Engineer: The target is a multidrug transporter from Lactobacillaceae: MNNISKSDWQLFNKLLPEWQERYMNRLNQEYKRILDGDGSAANKFWKLEKRIKADRKSPGVIVEASRRSMFQILLQLISEKVITDEDLNGFSEELRDMINDVVK

The starting design is an 89-residue minibinder: SDNLAGLTPEQIAERKERDRRAIAFLKKFIPMAIRAIARLRRNIATGENTGGEPMTPEQKAAAIVRNKRNIKLLEPVIVDTKEMLAELQ

Backbone model:
């Protein structure tokens, strides 16, 4: 049963690539900090590899989204701090309100 | 996963790894949504809000309408989430 409005779905599809680009830019800054930090070259190399391996599983990096899964993906994006409540300002009040009830 | 035709072994492995992360989140989501519904039902029964702030009778009536609507929206999402888990696992 799909209760997601067509306009919310269309907005999500428009914004998701922008959110992912912003998030991956943030990840790249964290990767720079790993490489600039303390430790041997080998320690930094394997720390970075481990971090990228974990991050590539995030919906902030890549996700196959559908209108059916949109709500759960939005919640995962919030949970993983890819997006904030401010990123949802263009969505319907009903969607934002339902998100707030689940995440509070 | 649903559409594996034409994928390389590396692409299949990547999709399976993303599925594992999605499964973990969906398993977390179900109890979160159930707790939200329980909270909404309690607020309907008591006429209170989650924050415990005072409400006028008009605000209480509006909150009940909103809370009932959100329960009706969340229940099928939980069903869909369980179906998605079954499909991924």
């Amino acid at each position: 049963m799909n209760n997601i409005s067509k306009s919310d779905w269309q907005l999500f599809n428009k914004l998701l690539p922008e959110w992912q680009e912003r998030y991956m830019n943030r990840l790249n800054q964290e990767y720079k900090r790993i490489l600039d930090g303390d430790g041997s070259a080998a320690n930094k190399f394997w720390k970075l590899e481990k971090r990228i391996k974990a991050d590539r599983k995030s919906p902030g990096v890549i996700v196959e989204a559908s209108r059916r899964s949109m709500f759960q993906i939005l919640l995962q994006l919030i949970s993983e701090k890819v997006i904030t409540d401010e990123d949802l300002n263009g969505f319907s009040e009903e969607l934002r309100d339902m998100i707030n009830d689940v995440v509070k | 996963s649903d559409n594996l035709a034409g994928l390389t072994p590396e692409q299949i492995a990547e999709r399976k790894e993303r599925d594992r992360r999605a499964i973990a989140f969906l398993k977390k989501f179900i109890p979160m949504a159930i707790r939200a519904i329980a909270r909404l039902r309690r607020n309907i029964a008591t006429g209170e809000n989650t924050g415990g702030e005072p409400m006028t009778p008009e605000q209480k009536a509006a909150a009940i309408v909103r809370n009932k609507r959100n329960i009706k929206l969340l229940e099928p999402v939980i069903v869909d989430t369980k179906e998605m888990l079954a499909e991924l696992q």

Where does it sit?

Analyst: The structures and binding changes here are all computed predictions, not laboratory measurements. Two binder helices cover a hydrophobic patch formed by target Phe71, Leu75, Met98 and Val102. Around it, binder arginines pair with target Glu80, Asp97 and Asp101, and binder glutamates with target Arg56 and Arg68.

Engineer: What do Arg39→Tyr and Leu40→Asn do in helix 1?

Analyst: Predicted binding is sharply reduced. Originally, Arg39 hydrogen-bonds to the backbone of target Asp101 and lies against target Lys104, while Leu40 touches target Asp101. The variant cannot be placed reliably, so its contacts are unknown.

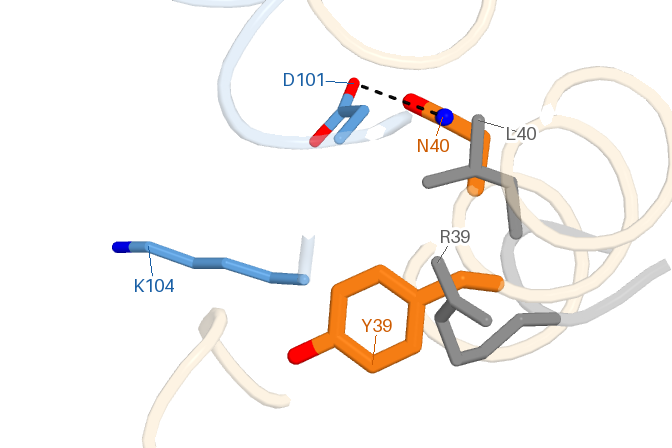
Arg39→Tyr and Leu40→Asn near target Asp101 and Lys104, with old side chains gray, new ones orange and target residues blue. Here and below, any dashes link polar atoms that lie close in one sampled model; the discussion ignores those that don't recur across predictions.

Engineer: And Asn70→His with Thr81→Tyr in helix 2?

Analyst: They greatly reduce predicted binding. His70 keeps the hydrogen bond to target Asp101 but loses the one to target Asp97, which also loses its salt bridges to binder Arg66 and Arg69. Tyr81 touches target Gln72 without threonine's hydrogen bond. The rings may fit these polar sites poorly.

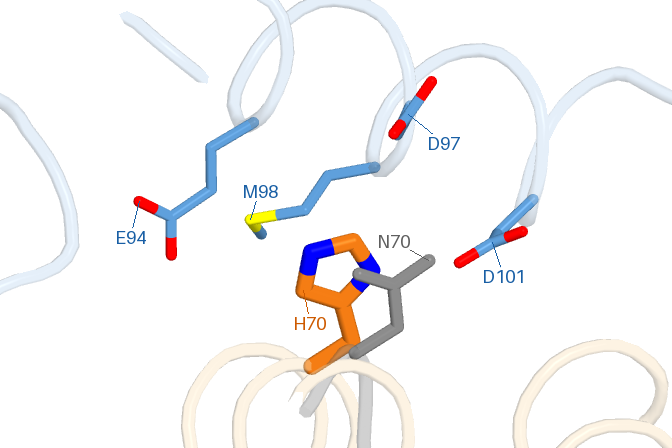
Asn70→His among target Glu94, Asp97, Met98 and Asp101.

Engineer: What about Met84→Tyr?

Analyst: Predicted binding is essentially unchanged. Methionine in helix 2 rests against target Arg68, Ser69 and Gln72, whereas tyrosine finds no lasting contact. Binder Asp80 replaces Glu87 as a partner for target Arg68, which may compensate.

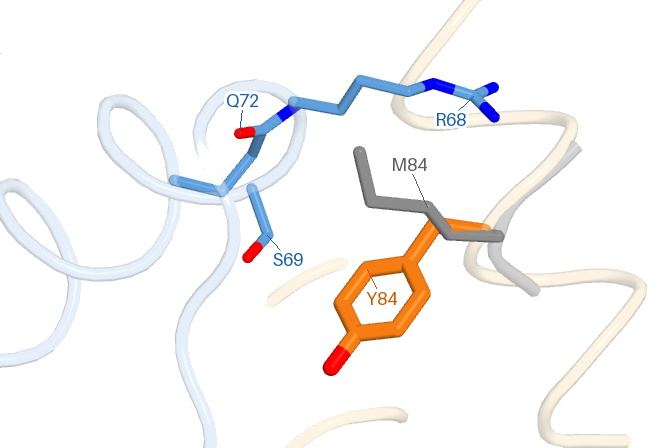
Met84→Tyr beside target Arg68, Ser69 and Gln72.

Engineer: How do Arg21→Leu, Arg66→Leu, Asn70→Phe and Glu87→Ile fare?

Analyst: Predicted binding is heavily reduced, with no dependable placement. Across both helices, the original residues form salt bridges or hydrogen bonds with target Glu80, Asp97, Asp101 and Arg68. Hydrophobic replacements probably leave too many of those charges unpartnered.

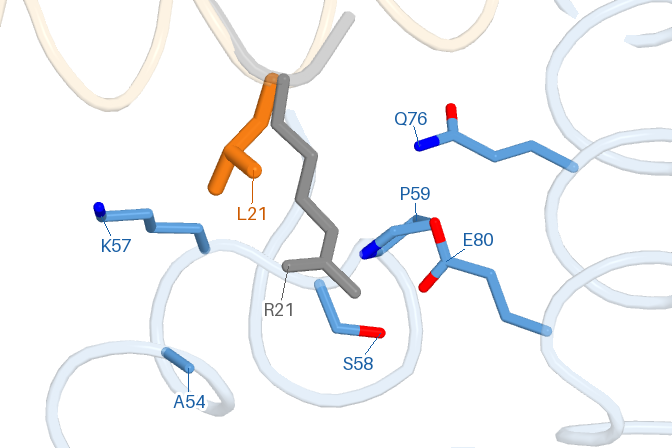
Arg21→Leu, laid onto the earlier pose, near target Ala54, Lys57 and Glu80.

Engineer: What happens with Phe25→Asp and Asn70→Gly?

Analyst: Predicted binding is much reduced, and the binder sits differently. Phe25 in helix 1 covers target Leu75 and Gln76, but Asp25 meets target Val63 and the Glu64 backbone instead. Gly70 loses asparagine's hydrogen bonds. A carboxylate plausibly suits the leucine surface poorly, though either substitution could be responsible.

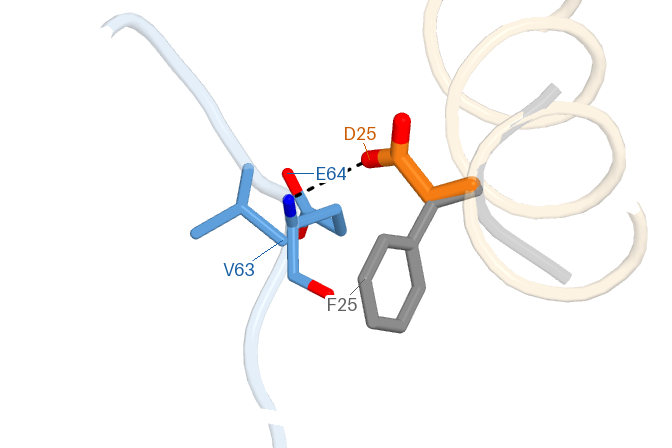
Phe25→Asp near target Val63 and Glu64, with the old binder laid onto the new pose.

Engineer: And Phe25→Tyr, Leu26→Val, Arg39→Lys and Arg69→Lys?

Analyst: Together they strongly reduce predicted binding. The original residues contact target Leu75, Gln72, Asp101 and Asp97, respectively, and the variant has no trustworthy pose. Charges are preserved, so side-chain shape or hydrogen-bond geometry may matter.

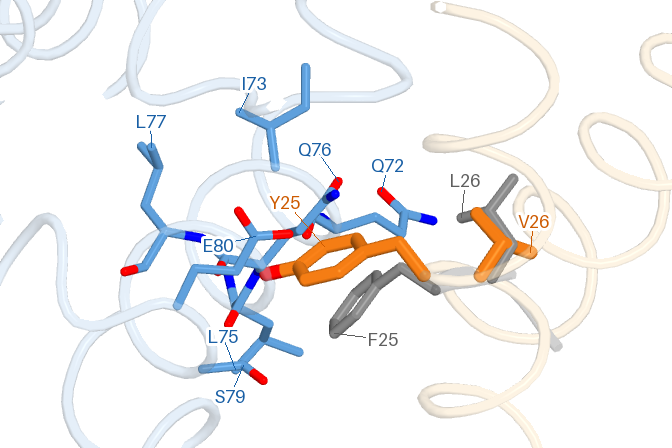
Phe25→Tyr and Leu26→Val, laid onto the earlier pose, near target Gln72, Leu75 and Gln76.

Engineer: What does Val77→Ile do?

Analyst: It leaves predicted binding about the same. Both side chains reach from helix 2 to target Phe71, which apparently accommodates the extra carbon.

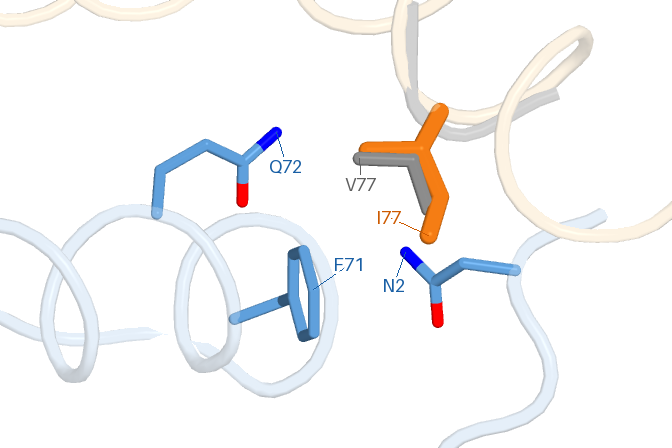
Val77→Ile beside target Asn2, Phe71 and Gln72.

Engineer: How about Arg21→His, Phe25→Ile, Leu40→Lys and Asn70→Leu?

Analyst: Predicted binding is roughly unchanged. His21 loses the salt bridge to target Glu80, Lys40 only grazes target Asp101, and Leu70 touches that aspartate without hydrogen bonding. Ile25 nestles against target Val63, Gln72, Ile73 and Gln76, perhaps compensating. The salt bridges to target Asp97 vanish here too, so their loss alone seems not to explain the His70 design.

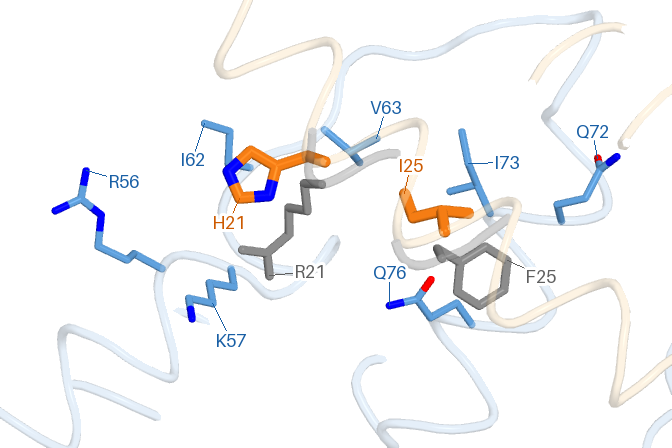
Arg21→His and Phe25→Ile near target Lys57, Ile62 and Gln76, with the old binder laid onto the new pose.

Engineer: And Met32→Tyr with Met84→Glu?

Analyst: There is a large reduction in predicted binding, and no reliable pose. Met32 in helix 1 normally touches target Val102, and Met84 lies by target Arg68. Bulk at the first site or charge at the second could be the cause.

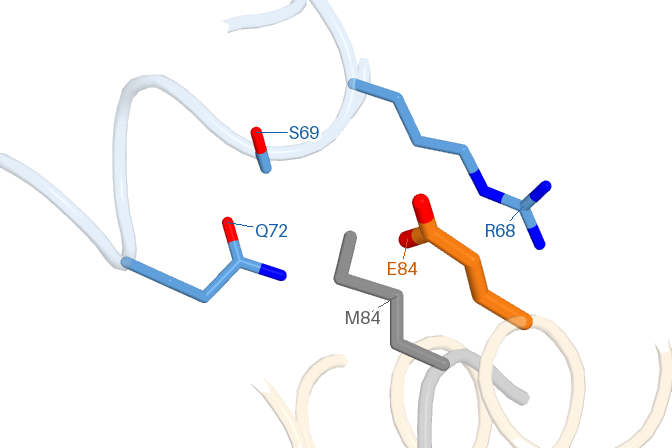
Met84→Glu with target Arg68, Ser69 and Gln72.

Engineer: What comes of Glu17→Leu, Leu26→Tyr, Leu74→Lys and Val77→Leu?

Analyst: Predicted binding is severely reduced, and the placement is uncertain. Glu17 originally pairs with target Arg56, Leu26 touches target Gln72, and Leu74 and Val77 meet the hydrophobic patch at target Phe71. Burying lysine there is a plausible cost, though it is not tested alone.

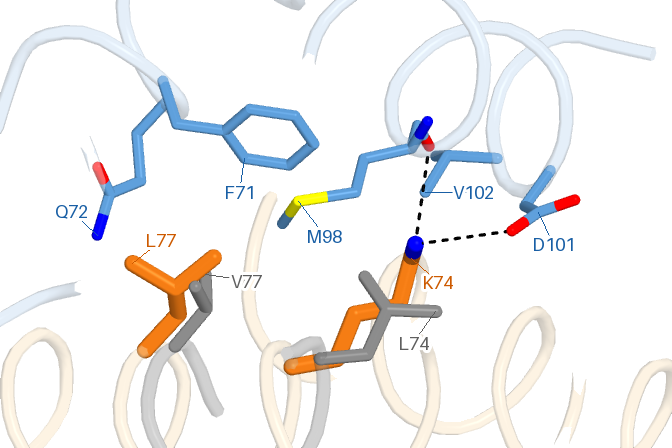
Leu74→Lys and Val77→Leu near target Phe71, Met98 and Val102.

Engineer: What about Thr50→Asp?

Analyst: Predicted binding is improved, making this the best design so far. Threonine, in the loop between the helices, simply touches target Lys104. Aspartate adds a salt bridge to it, which apparently outweighs repulsion from nearby target Asp101.

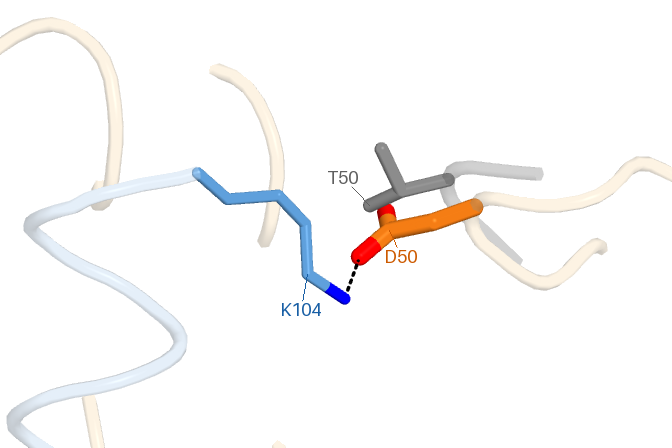
Thr50→Asp beside target Lys104.

Engineer: With Asp50 kept, what do Leu4→Tyr and Arg20→Gln do?

Analyst: They improve predicted binding and are carried forward. Neither position, in the opening loop and helix 1, steadily touches the target before or after, and binder Lys28 loses a hydrogen bond to target Ser79. The contacts do not explain the gain.

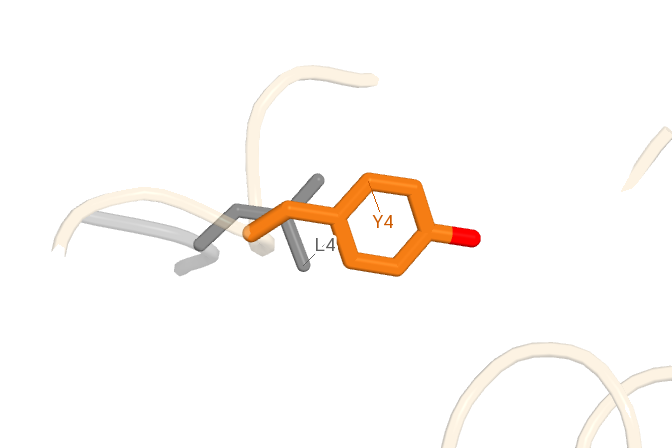
Leu4→Tyr, with no target residue close enough to draw.

Engineer: And adding Pro76→Gly and Met84→Ile?

Analyst: Predicted binding is improved, so both stay. Ile84 keeps methionine's contacts with target Arg68 and Ser69 but not Gln72, while binder Arg39 gains a salt bridge to target Asp101. Position 76 makes no steady contact either way. Removing proline might relax helix 2, but the two effects cannot be separated.

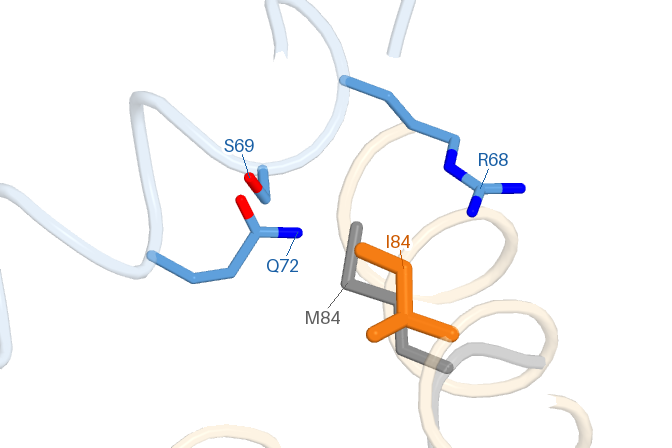
Met84→Ile near target Arg68, Ser69 and Gln72.

Engineer: What about Phe29→Leu, Ala33→Ile, Leu73→Asn and Val77→Ile?

Analyst: This set improves predicted binding and becomes the best design so far. In helix 1, Leu29 retains target Gln72 and Leu75 but gives up target Phe71 and Val102, while Ile33 rests on that valine, which alanine hardly reaches. In helix 2, Asn73 adds hydrogen bonds to target Asn3, and Ile77 stays on target Phe71. Redistributed packing and the new bonds may both contribute.

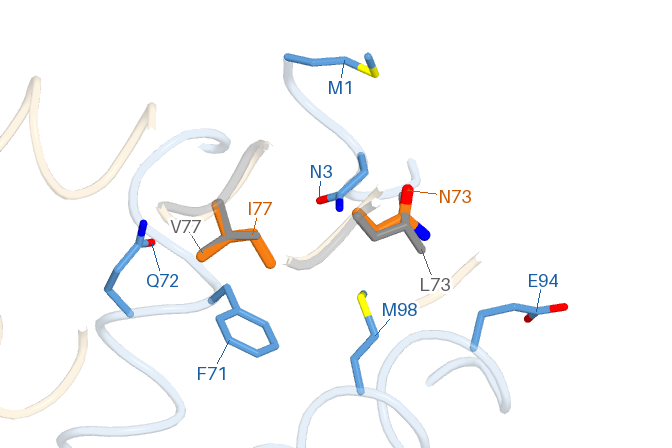
Leu73→Asn and Val77→Ile near target Asn3, Phe71 and Met98.

Engineer: From there, how do Leu29→Phe, Leu40→Phe, Asn73→Ser and Asp80→Leu fare?

Analyst: Predicted binding is greatly reduced. Phe29, Phe40 and Leu80 keep their predecessors' partners, but the shorter Ser73 loses the hydrogen bonds to target Asn3, and binder Asn70 loses its bond to target Asp101. Those losses may account for part of the drop.

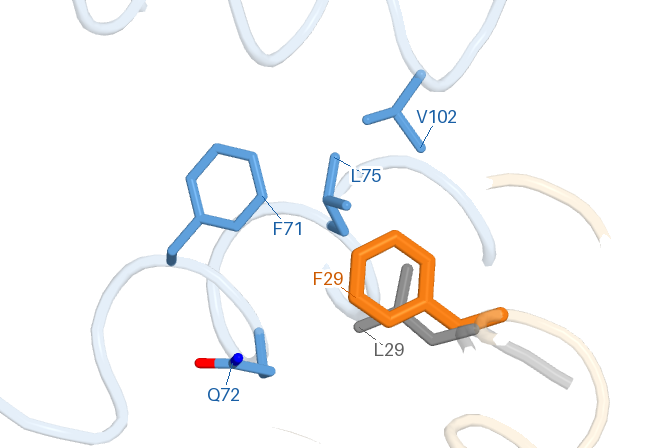
Leu29→Phe among target Phe71, Gln72, Leu75 and Val102.

Engineer: And Asn73→Gln alone?

Analyst: Predicted binding holds about level. Gln73 loses the side-chain hydrogen bond to target Asn3 but keeps the backbone one and still touches target Met98, suggesting that the side-chain bond is dispensable.

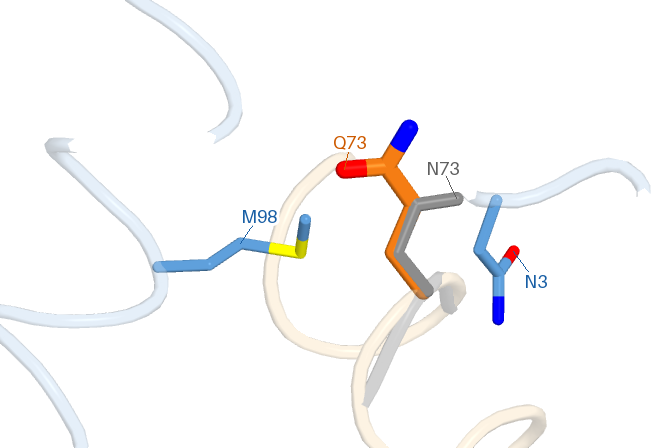
Asn73→Gln beside target Asn3 and Met98.

Engineer: What does Phe25→Trp do?

Analyst: It leaves predicted binding practically unchanged, so Phe25 stays. Both rings cover target Leu75, Gln76 and Ser79. Tryptophan adds a hydrogen bond to the backbone of target Gln72, with no evident net benefit.

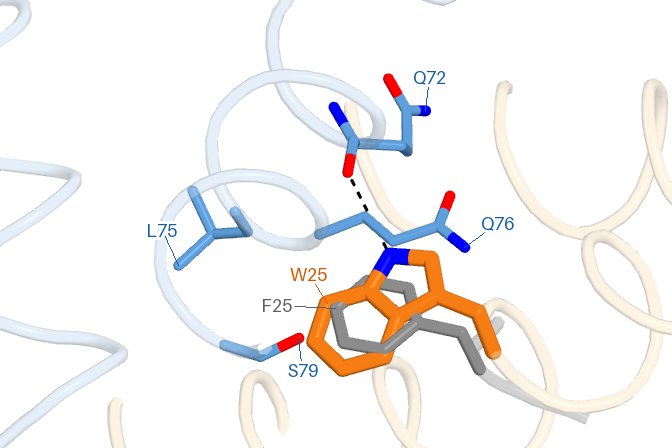
Phe25→Trp with target Gln72, Leu75, Gln76 and Ser79.

Engineer: How about Asp19→Tyr, Leu29→Phe, Ile77→Val and Ile84→Met?

Analyst: Predicted binding is reduced. Position 19 in helix 1 remains without steady contact, and Val77 still meets target Phe71. Phe29 and Met84 add target Gln76 and Gln72, respectively, but binder Phe25 leaves target Leu75 and binder Glu17 loses a salt bridge to target Lys57. Helix 1 may sit less well.

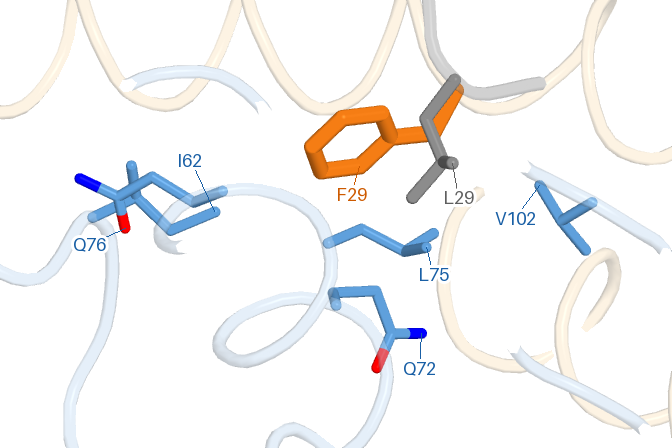
Leu29→Phe near target Gln72, Leu75 and Gln76.

Engineer: Which design is best overall?

Analyst: The one combining Leu4→Tyr, Arg20→Gln, Phe29→Leu, Ala33→Ile, Thr50→Asp, Leu73→Asn, Pro76→Gly, Val77→Ile and Met84→Ile. Its predicted binding is greatly improved over the start, and its interface is modelled with confidence.

Its sequence is: SDNYAGLTPEQIAERKERDQRAIAFLKKLIPMIIRAIARLRRNIATGENDGGEPMTPEQKAAAIVRNKRNIKNLEGIIVDTKEILAELQ

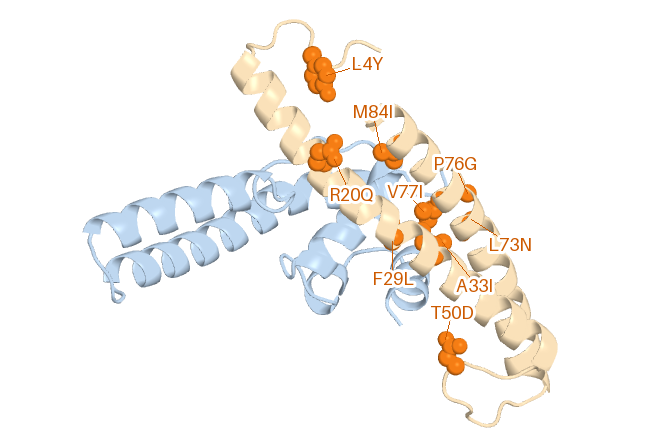
The final complex, with the target pale blue, the binder pale orange and side chains that differ from the start as orange spheres.

Engineer: What does this target want from a binder?

Analyst: The predictions favor a hydrophobic center, with binder Phe25 and Leu29 on target Leu75, binder Met32 and Ile33 on target Val102, and binder Leu74 and Ile77 on target Phe71. Binder position 25 also accepts tryptophan.

At the rim, they favor complementary charges and hydrogen bonds. Binder Asp50 facing target Lys104 is the only gain traced to a single substitution. The best design also pairs binder Arg21 with target Glu80, binder Arg39, Arg66 and Asn70 with target Asp101, and binder Glu83 and Glu87 with target Arg68. Either asparagine or glutamine at binder position 73 suits target Asn3.

The predictions argue against putting charges in the center or stripping several polar rim contacts at once, though both warnings rest on combined substitutions, and one design absorbs such polar losses alongside new packing.